# Side-chain substitutions in a minibinder against a Geothrix Hpt domain

The site on this Hpt domain-containing protein from Geothrix poses a mixed chemical problem. A binder has to cover nonpolar side chains spread over several helices and a loop, while also accommodating a rim where arginines and carboxylates lie side by side.

Target sequence: MSDRQRPSGQGEEEGARPRSPLLDWAYLDTCLQHGIPEARLLQMVDLFERRFAEDRLHLLEALEAADLARVRASAHRLKGSSGSIGLATLRSRAAAIEAAAKGGDPAACQSALEGFQEVGAASIQAFRDHLRTHAPQ

The binder is a 92-residue miniprotein that meets the site with its second and third helices.

Starting sequence: NDNDPRLVEKYAKKVRAALKAIKALIREIGDKSPELKGLAEDYLEVGEKSLKELYAAARAEKLRQLAGVIKGFANFVADMFEEEMEEQARRA

Structure prediction before any mutation:
């Protein structure tokens, strides 16, 4: 993942609404352009939502136990899953937690977890809102 | 531009590797999670069709983007399945 590029499309069907930084718009446009069905994208975000609550608790428990290897592993998984459905801000937050855990810095992990639940909930809602405005099927 | 045969081959290989990971996940999941298996099967089908179309059209940048999307989906399914198995073990 060393050379991530935006797809060429910008998704101009949204009209005047500004594009939220919570979402990776190039990535989402790519999914739709390659014919990945909206229903499958919605299924993924539903699965992600169910697991996000559990993954966040696992992160908190691992950090409380000072088990930074587990913090790193859980954050790495969240980084990947967030990226797979285009939750750009949440992925960036998970990457920061992963990096802090790799560096052996519990305070940095704690700082990176500030507002993590709220960003996750907002990201999931933004994703659902985007799909409703693009493809009502 | 997109017509560079070396880049087309490079990125097609990345898509194939990601699709291979999905195939391995489908086998590993088996009947343990019909929902995750079905999701993975749908992505495999879409990914294989897109790979064929984009390879024939020499769309190197689109192949690169597809590889990233499919790899992300493979990782997502793997994570969901691993968590289901961990939950199962904790309850046993």
């Amino acid at each position: 993942m060393s050379d991530r590029q935006r797809p060429s499309g910008q998704g101009e069907e949204e009209g005047a609404r500004p594009r939220s930084p919570l979402l990776d718009w190039a990535y989402l446009d790519t999914c739709l352009q390659h014919g990945i069905p909206e229903a499958r994208l919605l299924q993924m975000v539903d699965l992600f939502e169910r697991r996000f609550a559990e993954d966040r608790l696992h992160l908190l428990e691992a950090l409380e136990a000072a088990d930074l290897a587990r913090v790193r592993a859980s954050a790495h998984r969240l980084k990947g899953s967030s990226g797979s459905i285009g939750l750009a801000t949440l992925r960036s937050r998970a990457a920061a937690i992963e990096a802090a855990a790799k560096g052996g810095d519990p305070a940095a992990c704690q700082s990176a977890l500030e507002g993590f639940q709220e960003v996750g909930a907002a990201s999931i809602q933004a994703f659902r809102d985007h799909l409703r405005t693009h493809a009502p099927q | 531009n997109d017509n560079d045969p070396r880049l087309v081959e490079k990125y097609a290989k990345k898509v194939r590797a990601a699709l291979k990971a999905i195939k391995a996940l489908i086998r590993e999941i088996g009947d343990k999670s019909p929902e995750l298996k079905g999701l993975a099967e749908d992505y495999l089908e879409v990914g294989e069709k897109s790979l064929k179309e984009l390879y024939a059209a020499a769309r190197a940048e689109k192949l690169r983007q597809l590889a990233g999307v499919i790899k992300g989906f493979a990782n997502f399914v793997a994570d969901m399945f691993e968590e289901e198995m961990e939950e199962q073990a904790r309850r046993a």

All structures and effects on binding described here come from calculation, with no experimental measurement. Each mutant is compared with its parent, the best design up to that point, and every substitution is in the binder.

## Isoleucine in place of Gly68

Gly68, in helix 3, has no lasting contact with the target. Isoleucine here is predicted to leave binding about the same, so glycine stays. The new side chain only grazes target Tyr27, probably burying too little surface to matter.

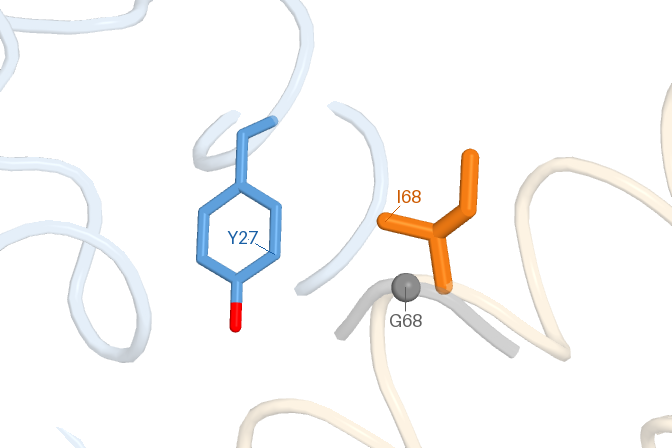
Isoleucine (orange) in place of Gly68 (gray), with target Tyr27 in blue. These views use one predicted model apiece and draw its polar contacts as dashes; a bond that most other predictions lack is treated as absent in the text.

## Tryptophan in place of Gln65

Gln65, one turn earlier, rests against target Thr30. The tryptophan mutant is strongly disfavored by the calculation and is dropped. For all its size, the indole makes only glancing contact with target Thr30 and His34, which suggests that it cannot settle where the flexible glutamine fits.

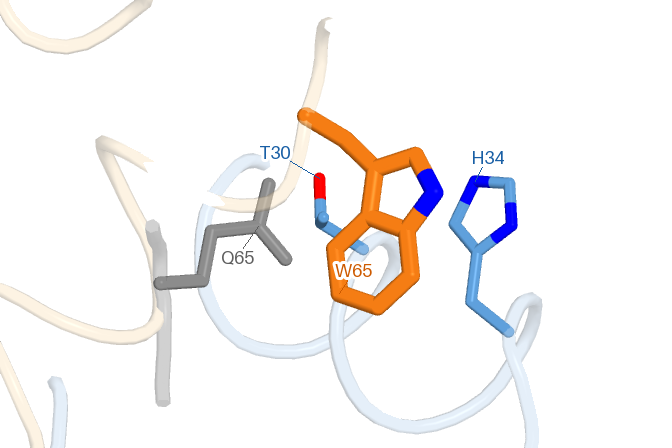
Tryptophan in place of Gln65 near target Thr30 and His34, with the parent superimposed on the new pose.

## Leucine in place of Arg64

Arg64 lies in helix 3 without engaging the target consistently. With leucine, the design is expected to bind about as well as the parent, which is retained. Leucine finds no steady partner either, as one would expect outside the interface.

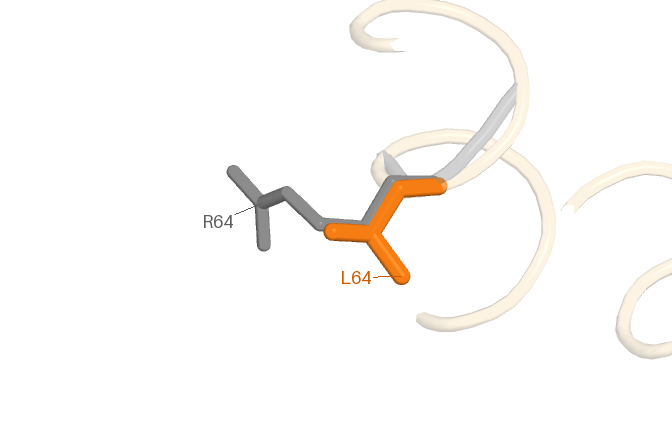
Leucine in place of Arg64, with the parent superimposed on the new pose and no target residue near enough to draw.

## Arginine in place of Glu83

Glu83, late in helix 3, forms salt bridges with target Arg51 and Arg77 but also sits near target Glu54 and Asp55. Reversing its charge is predicted to improve binding, and this mutant becomes the parent.

Arg83 pairs with target Asp55 and lies against both target arginines, despite the like charge of Arg77. Elsewhere, binder Asp79 gains a salt bridge to target Arg77, and the backbone of binder Gly72 hydrogen-bonds to target Ser84. The likely benefit is that repulsion between acids gives way to attraction, while target Arg77 still has an acidic partner.

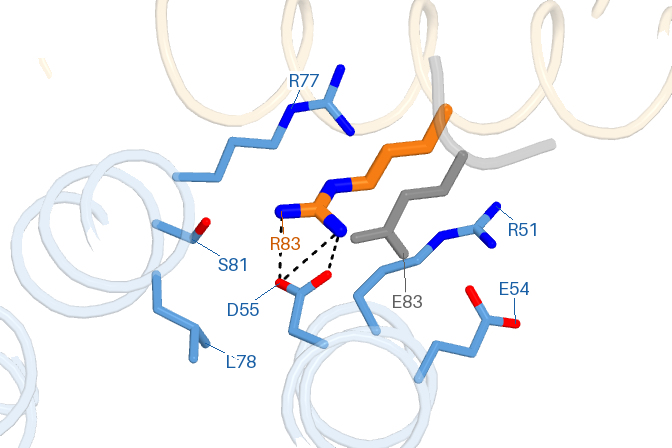
Arginine in place of Glu83, among target Arg51, Glu54, Asp55 and Arg77.

## Methionine in place of Ser50

Ser50, in helix 2, touches target His34 and hydrogen-bonds to it. The methionine mutant is expected to be a weaker binder and is set aside. It keeps the packing but loses the hydrogen bond, a plausible source of the penalty. Binder Val46 also reaches target Pro37, while binder Tyr43 loses contact with target Met44.

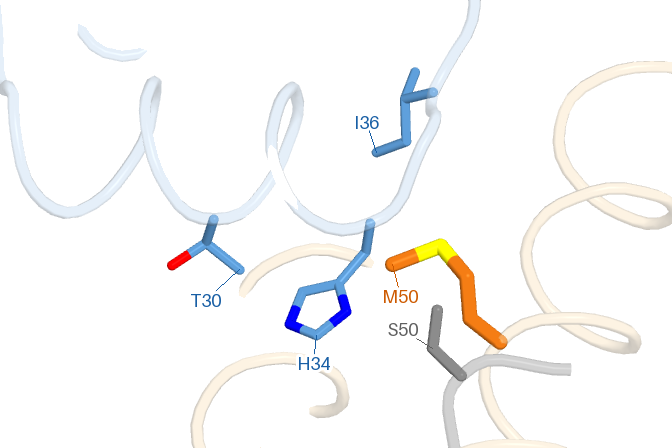
Methionine in place of Ser50, with target Thr30, His34 and Ile36.

## Isoleucine in place of Gln65 and glycine in place of Glu82

In the parent's helix 3, Gln65 just brushes target Thr30, and Glu82 forms a salt bridge with target Arg77. Together the substitutions are predicted to impair binding severely, and neither is kept.

Ile65 packs against target Ala26 and Thr30, and binder Arg83 gains a bridge to target Glu54. However, Gly82 has no lasting contact, and binder Leu39 and Phe76 part from target Met44 and Ser84, respectively. Losing an ion pair and putting glycine in a helix could both be costly, but the isoleucine may share the blame.

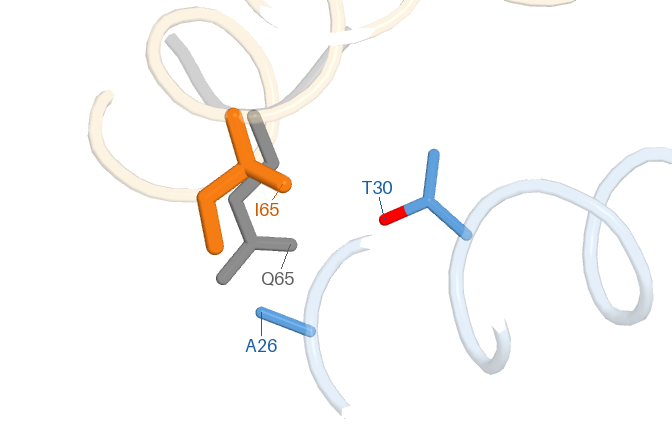
Isoleucine in place of Gln65, beside target Ala26 and Thr30.

## Leucine in place of Tyr43

Tyr43, in helix 2, lies against target Ile36 and Met44. Leucine is favored by the calculation and is carried forward. It only skims target Ile36, but binder Phe73 now packs against target Cys31 and Ile36. Removing tyrosine, with its polar hydroxyl, may let this nonpolar cluster settle better, since leucine's own contacts do not explain the gain.

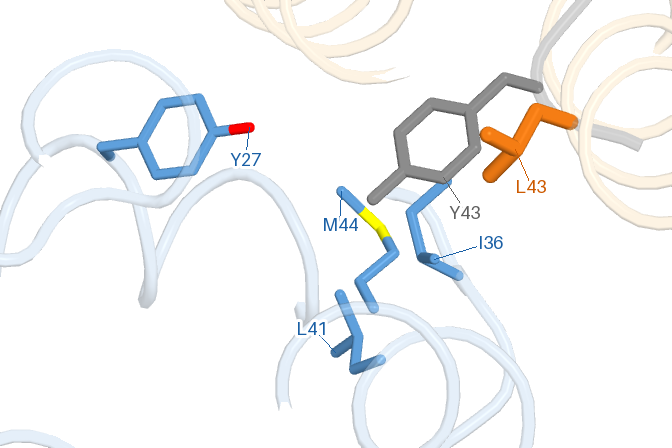
Leucine in place of Tyr43, with target Tyr27, Ile36, Leu41 and Met44.

## Leucine in place of Phe76

From helix 3, Phe76 contacts target Met44, Leu47, Phe48, Ser84 and Ile85. This mutant is expected to be a much weaker binder, so phenylalanine remains.

Leu76 reaches only target Met44 and Ser81. Binder Gln65 and Phe73 gain some packing, but binder Ser50, Arg83 and Glu87 lose polar contacts. The broad aromatic ring apparently fills a hollow that leucine cannot, and may help seat the rest of the interface.

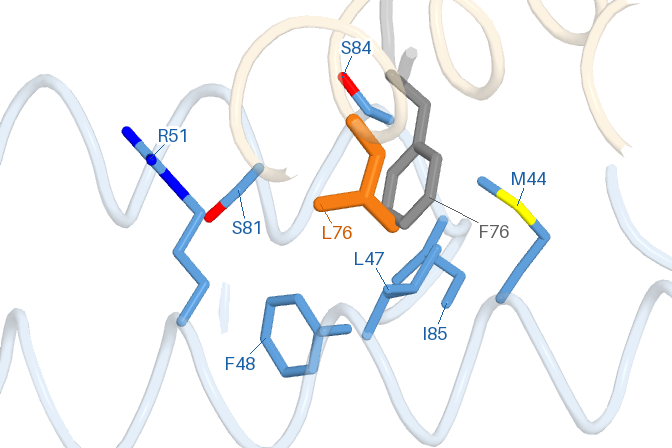
Leucine in place of Phe76, with target Met44, Leu47, Phe48, Ser81, Ser84 and Ile85.

## Tryptophan in place of Glu86 and glutamine in place of Glu87

Near the end of helix 3, Glu86 pairs with target Arg77, while Glu87 pairs with target Arg51 close to the like charge of target Glu54. The calculation has no clear preference for the double mutant, and the parent stands.

Trp86 lies against target His58, and Gln87 hydrogen-bonds to target Glu54. These contacts may offset the lost salt bridges, although the balance also includes shifts elsewhere, such as a lost hydrogen bond from binder Ser50.

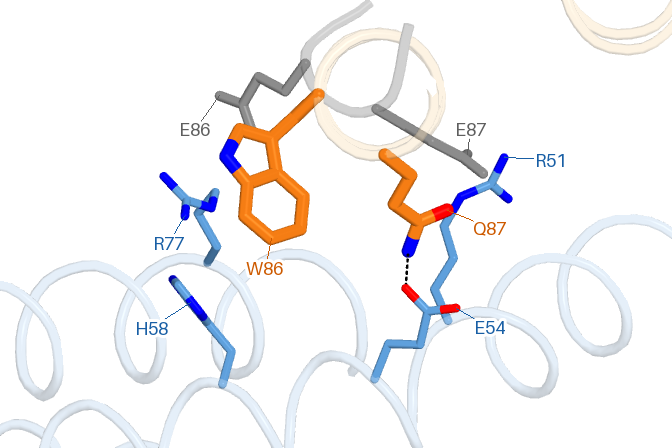
Tryptophan in place of Glu86 and glutamine in place of Glu87, with target Arg51, Glu54, His58 and Arg77.

## Aspartates in place of Glu84 and Glu87

Glu84, also in helix 3, scarcely reaches target Arg51, the partner of binder Glu87. Shortening both acids is predicted to make little difference to binding, and the glutamates stay. Both aspartates bridge to target Arg51, with Asp87 still near target Glu54. An extra ion pair at this edge may be worth little in competition with water.

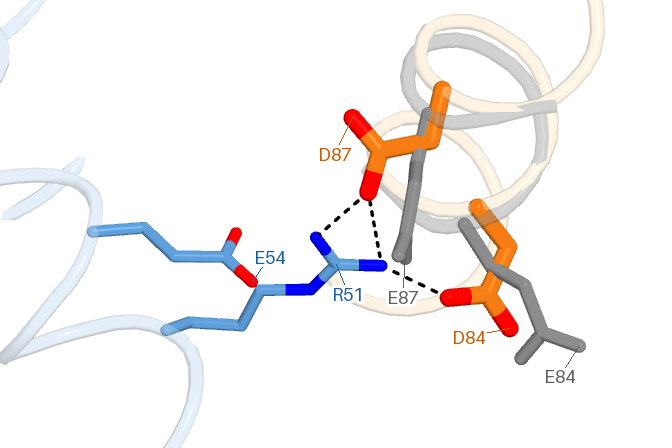
Aspartates in place of Glu84 and Glu87, near target Arg51 and Glu54.

## Asparagine in place of Lys62 and leucine in place of Phe73

In helix 3, Lys62 hydrogen-bonds to target Gln33, and Phe73 contacts target Cys31, Ile36 and Met44. The double mutant is expected to be a stronger binder and takes over as parent.

Asn62 merely brushes target His34. Leu73 keeps the ring's partners and adds packing and a backbone hydrogen bond with target Tyr27. On binder helix 2, Glu35, Gly38 and Leu43 gain contacts with target Gln43, Arg40 and Met44, respectively. Leucine may let both helices fit more closely, though this mutant alone cannot separate the two substitutions.

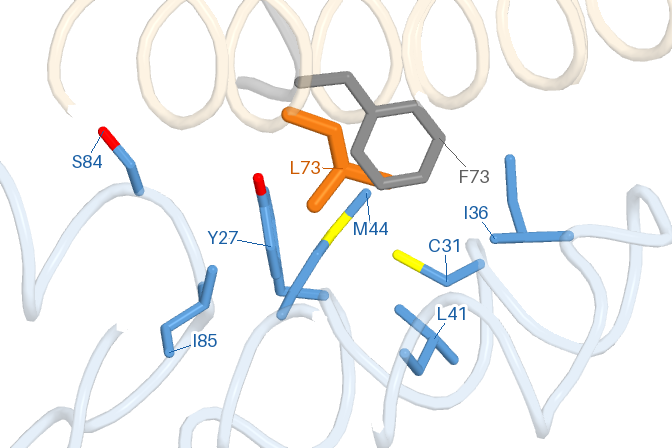
Leucine in place of Phe73, with target Tyr27, Cys31, Ile36 and Met44.

## Isoleucine in place of Val69

Val69, in helix 3, nestles against target Tyr27, Thr30 and Cys31. Isoleucine is neither favored nor disfavored by the calculation, so valine is kept. The larger residue also reaches target His34, while binder Glu35 loses its packing against target Gln43. Valine seems to cover this patch adequately.

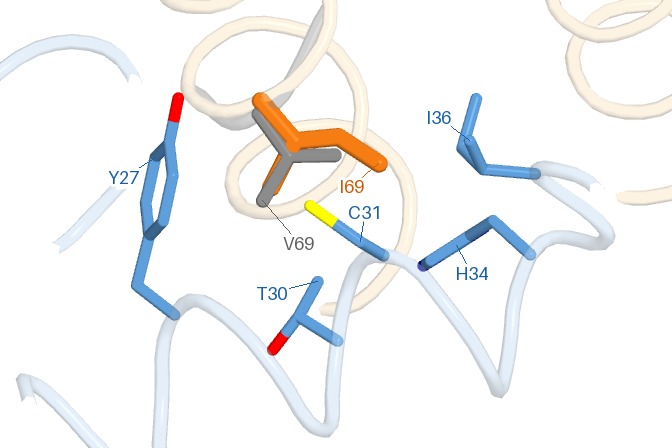
Isoleucine in place of Val69, with target Tyr27, Thr30, Cys31 and His34.

## Phenylalanine in place of Leu43

Leu43 now touches target Ile36 and Met44. Predicted binding hardly changes with phenylalanine, and leucine stays. The ring keeps both partners, though other binder residues lose packing against target Gln43 and Cys31. That tolerance hints that tyrosine's drawback is its hydroxyl more than its bulk, with the caveat that binder position 73 differs between the comparisons.

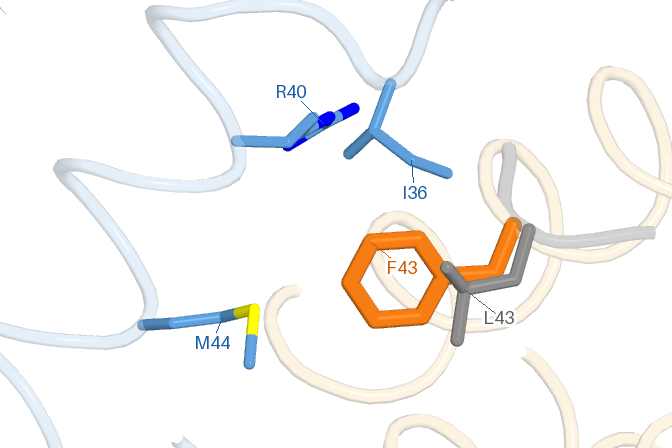
Phenylalanine in place of Leu43, with target Ile36, Arg40 and Met44.

## Isoleucine in place of Val46

Val46, in helix 2, lies along the target loop at His34, Gly35 and Ile36. The mutant is expected to bind much like the parent and is not adopted. Ile46 exchanges target His34 for Pro37, while binder Gly38 and Asp42 lose contacts with target Arg40. The added carbon appears to redistribute packing without improving it.

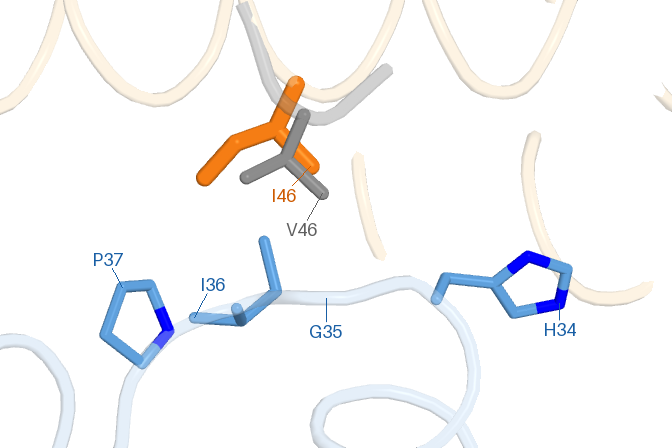
Isoleucine in place of Val46, with target His34, Gly35, Ile36 and Pro37.

## Glutamate in place of Gln65 and phenylalanine in place of Leu73

Gln65 lightly touches target Thr30, while Leu73 sits among target Tyr27, Cys31, Ile36 and Met44. This pair is predicted to impair binding and is discarded.

Glu65 packs against target Thr30, and Phe73 extends to target Leu41 but lacks the backbone hydrogen bond with Tyr27. Binder Leu43 leaves target Met44, and binder Asp79 loses its hydrogen bond to target Ser81. That fits a preference for leucine at 73, although the new charge at 65 could contribute.

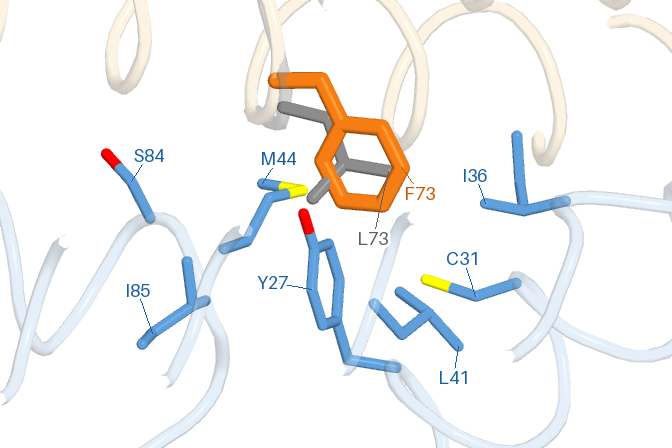
Phenylalanine in place of Leu73, with target Tyr27, Cys31, Ile36, Leu41 and Met44.

## Proline in place of Leu66 and glutamate in place of Asp79

On helix 3, Leu66 contacts target His34, and Asp79 bridges to target Arg77 and hydrogen-bonds to target Ser81. The combination is heavily disfavored by the calculation, leaving the parent in place.

Pro66 still touches target His34, and Glu79 keeps the salt bridge but not the hydrogen bond. Binder Val46 and Leu54 lose contacts with the target loop. Proline, which lacks the amide hydrogen a helix needs, is the likelier culprit, but it is not tested alone.

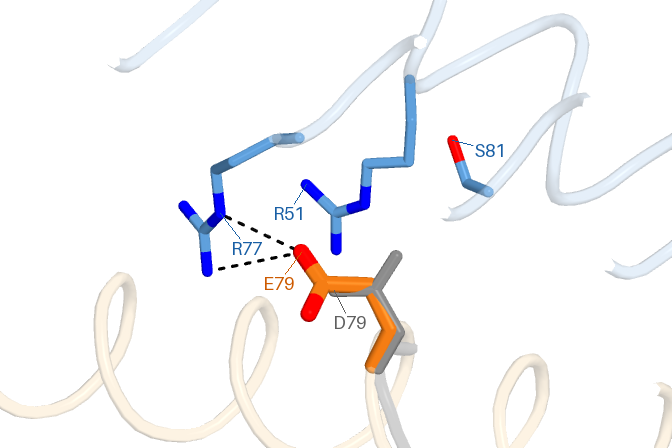
Glutamate in place of Asp79, with target Arg51, Arg77 and Ser81.

## Lysine in place of Asn62

Asn62 makes only marginal contact with target His34. Restoring lysine is predicted to leave binding essentially unchanged, so asparagine remains. Lys62 regains its hydrogen bond to target Gln33 and packs against target His34, to no evident benefit. This points to Leu73 as the source of the gain when binder positions 62 and 73 change together.

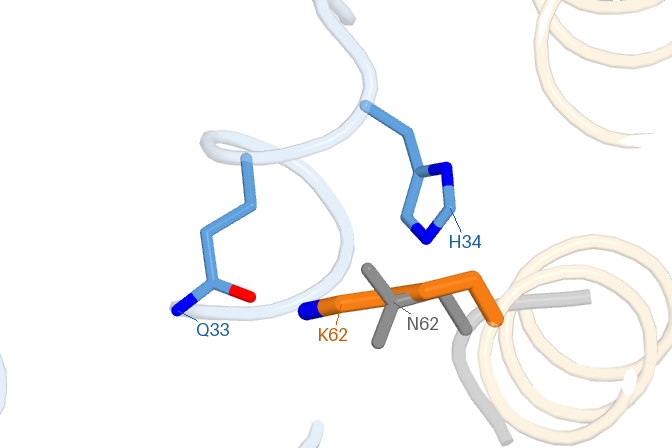
Lysine in place of Asn62, beside target Gln33 and His34.

## Tyrosine in place of Val77

Val77, in helix 3, just reaches target Met44. With tyrosine the design is expected to be a far weaker binder, and valine is retained. Tyr77 packs against target Met44, but binder Leu39 and Leu43 both lose that residue, and binder Gly38 loses its backbone hydrogen bond to target Arg40. The bulky ring probably wedges helix 2 away from the target.

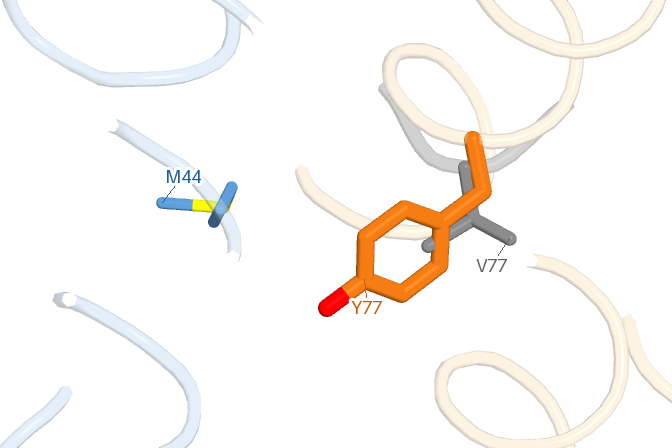
Tyrosine in place of Val77, beside target Met44.

## The best design and what this target wants

The best design of the series has leucine in place of Tyr43, asparagine in place of Lys62, leucine in place of Phe73 and arginine in place of Glu83. It is strongly favored over the start by the calculation, and its interface is modelled with confidence.

Final sequence: NDNDPRLVEKYAKKVRAALKAIKALIREIGDKSPELKGLAEDLLEVGEKSLKELYAAARAENLRQLAGVIKGLANFVADMFEREMEEQARRA

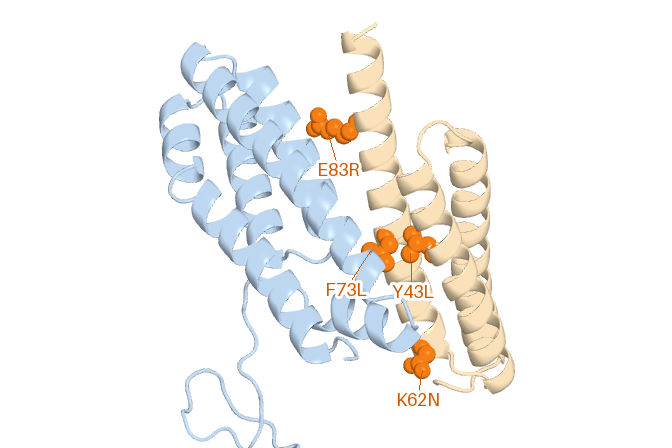
The final complex, with the target in pale blue, the binder in pale orange and side chains that differ from the start as orange spheres.

The predictions favor a closely fitted nonpolar center around target Ile36 and Met44. On the binder, that means an aromatic ring at Phe76, leucine at 73, and leucine or phenylalanine at 43, with Leu39 and Met80 packing alongside. Valine and isoleucine serve about equally at 46 and 69.

Around this center, they favor a small hydrogen-bonding residue at binder position 50, facing target His34, and arginine at 83, facing target Asp55. The best design also keeps binder Asp79 and Glu82 paired with target Arg77, though neither is varied alone. Binder positions 62, 64, 68, 84, 86 and 87 tolerate the substitutions tried.

The predictions argue against shrinking binder Phe76, placing methionine at 50, or putting bulky aromatics at 65 or 77. On the less direct evidence of double mutants, they also argue against introducing proline or glycine into helix 3.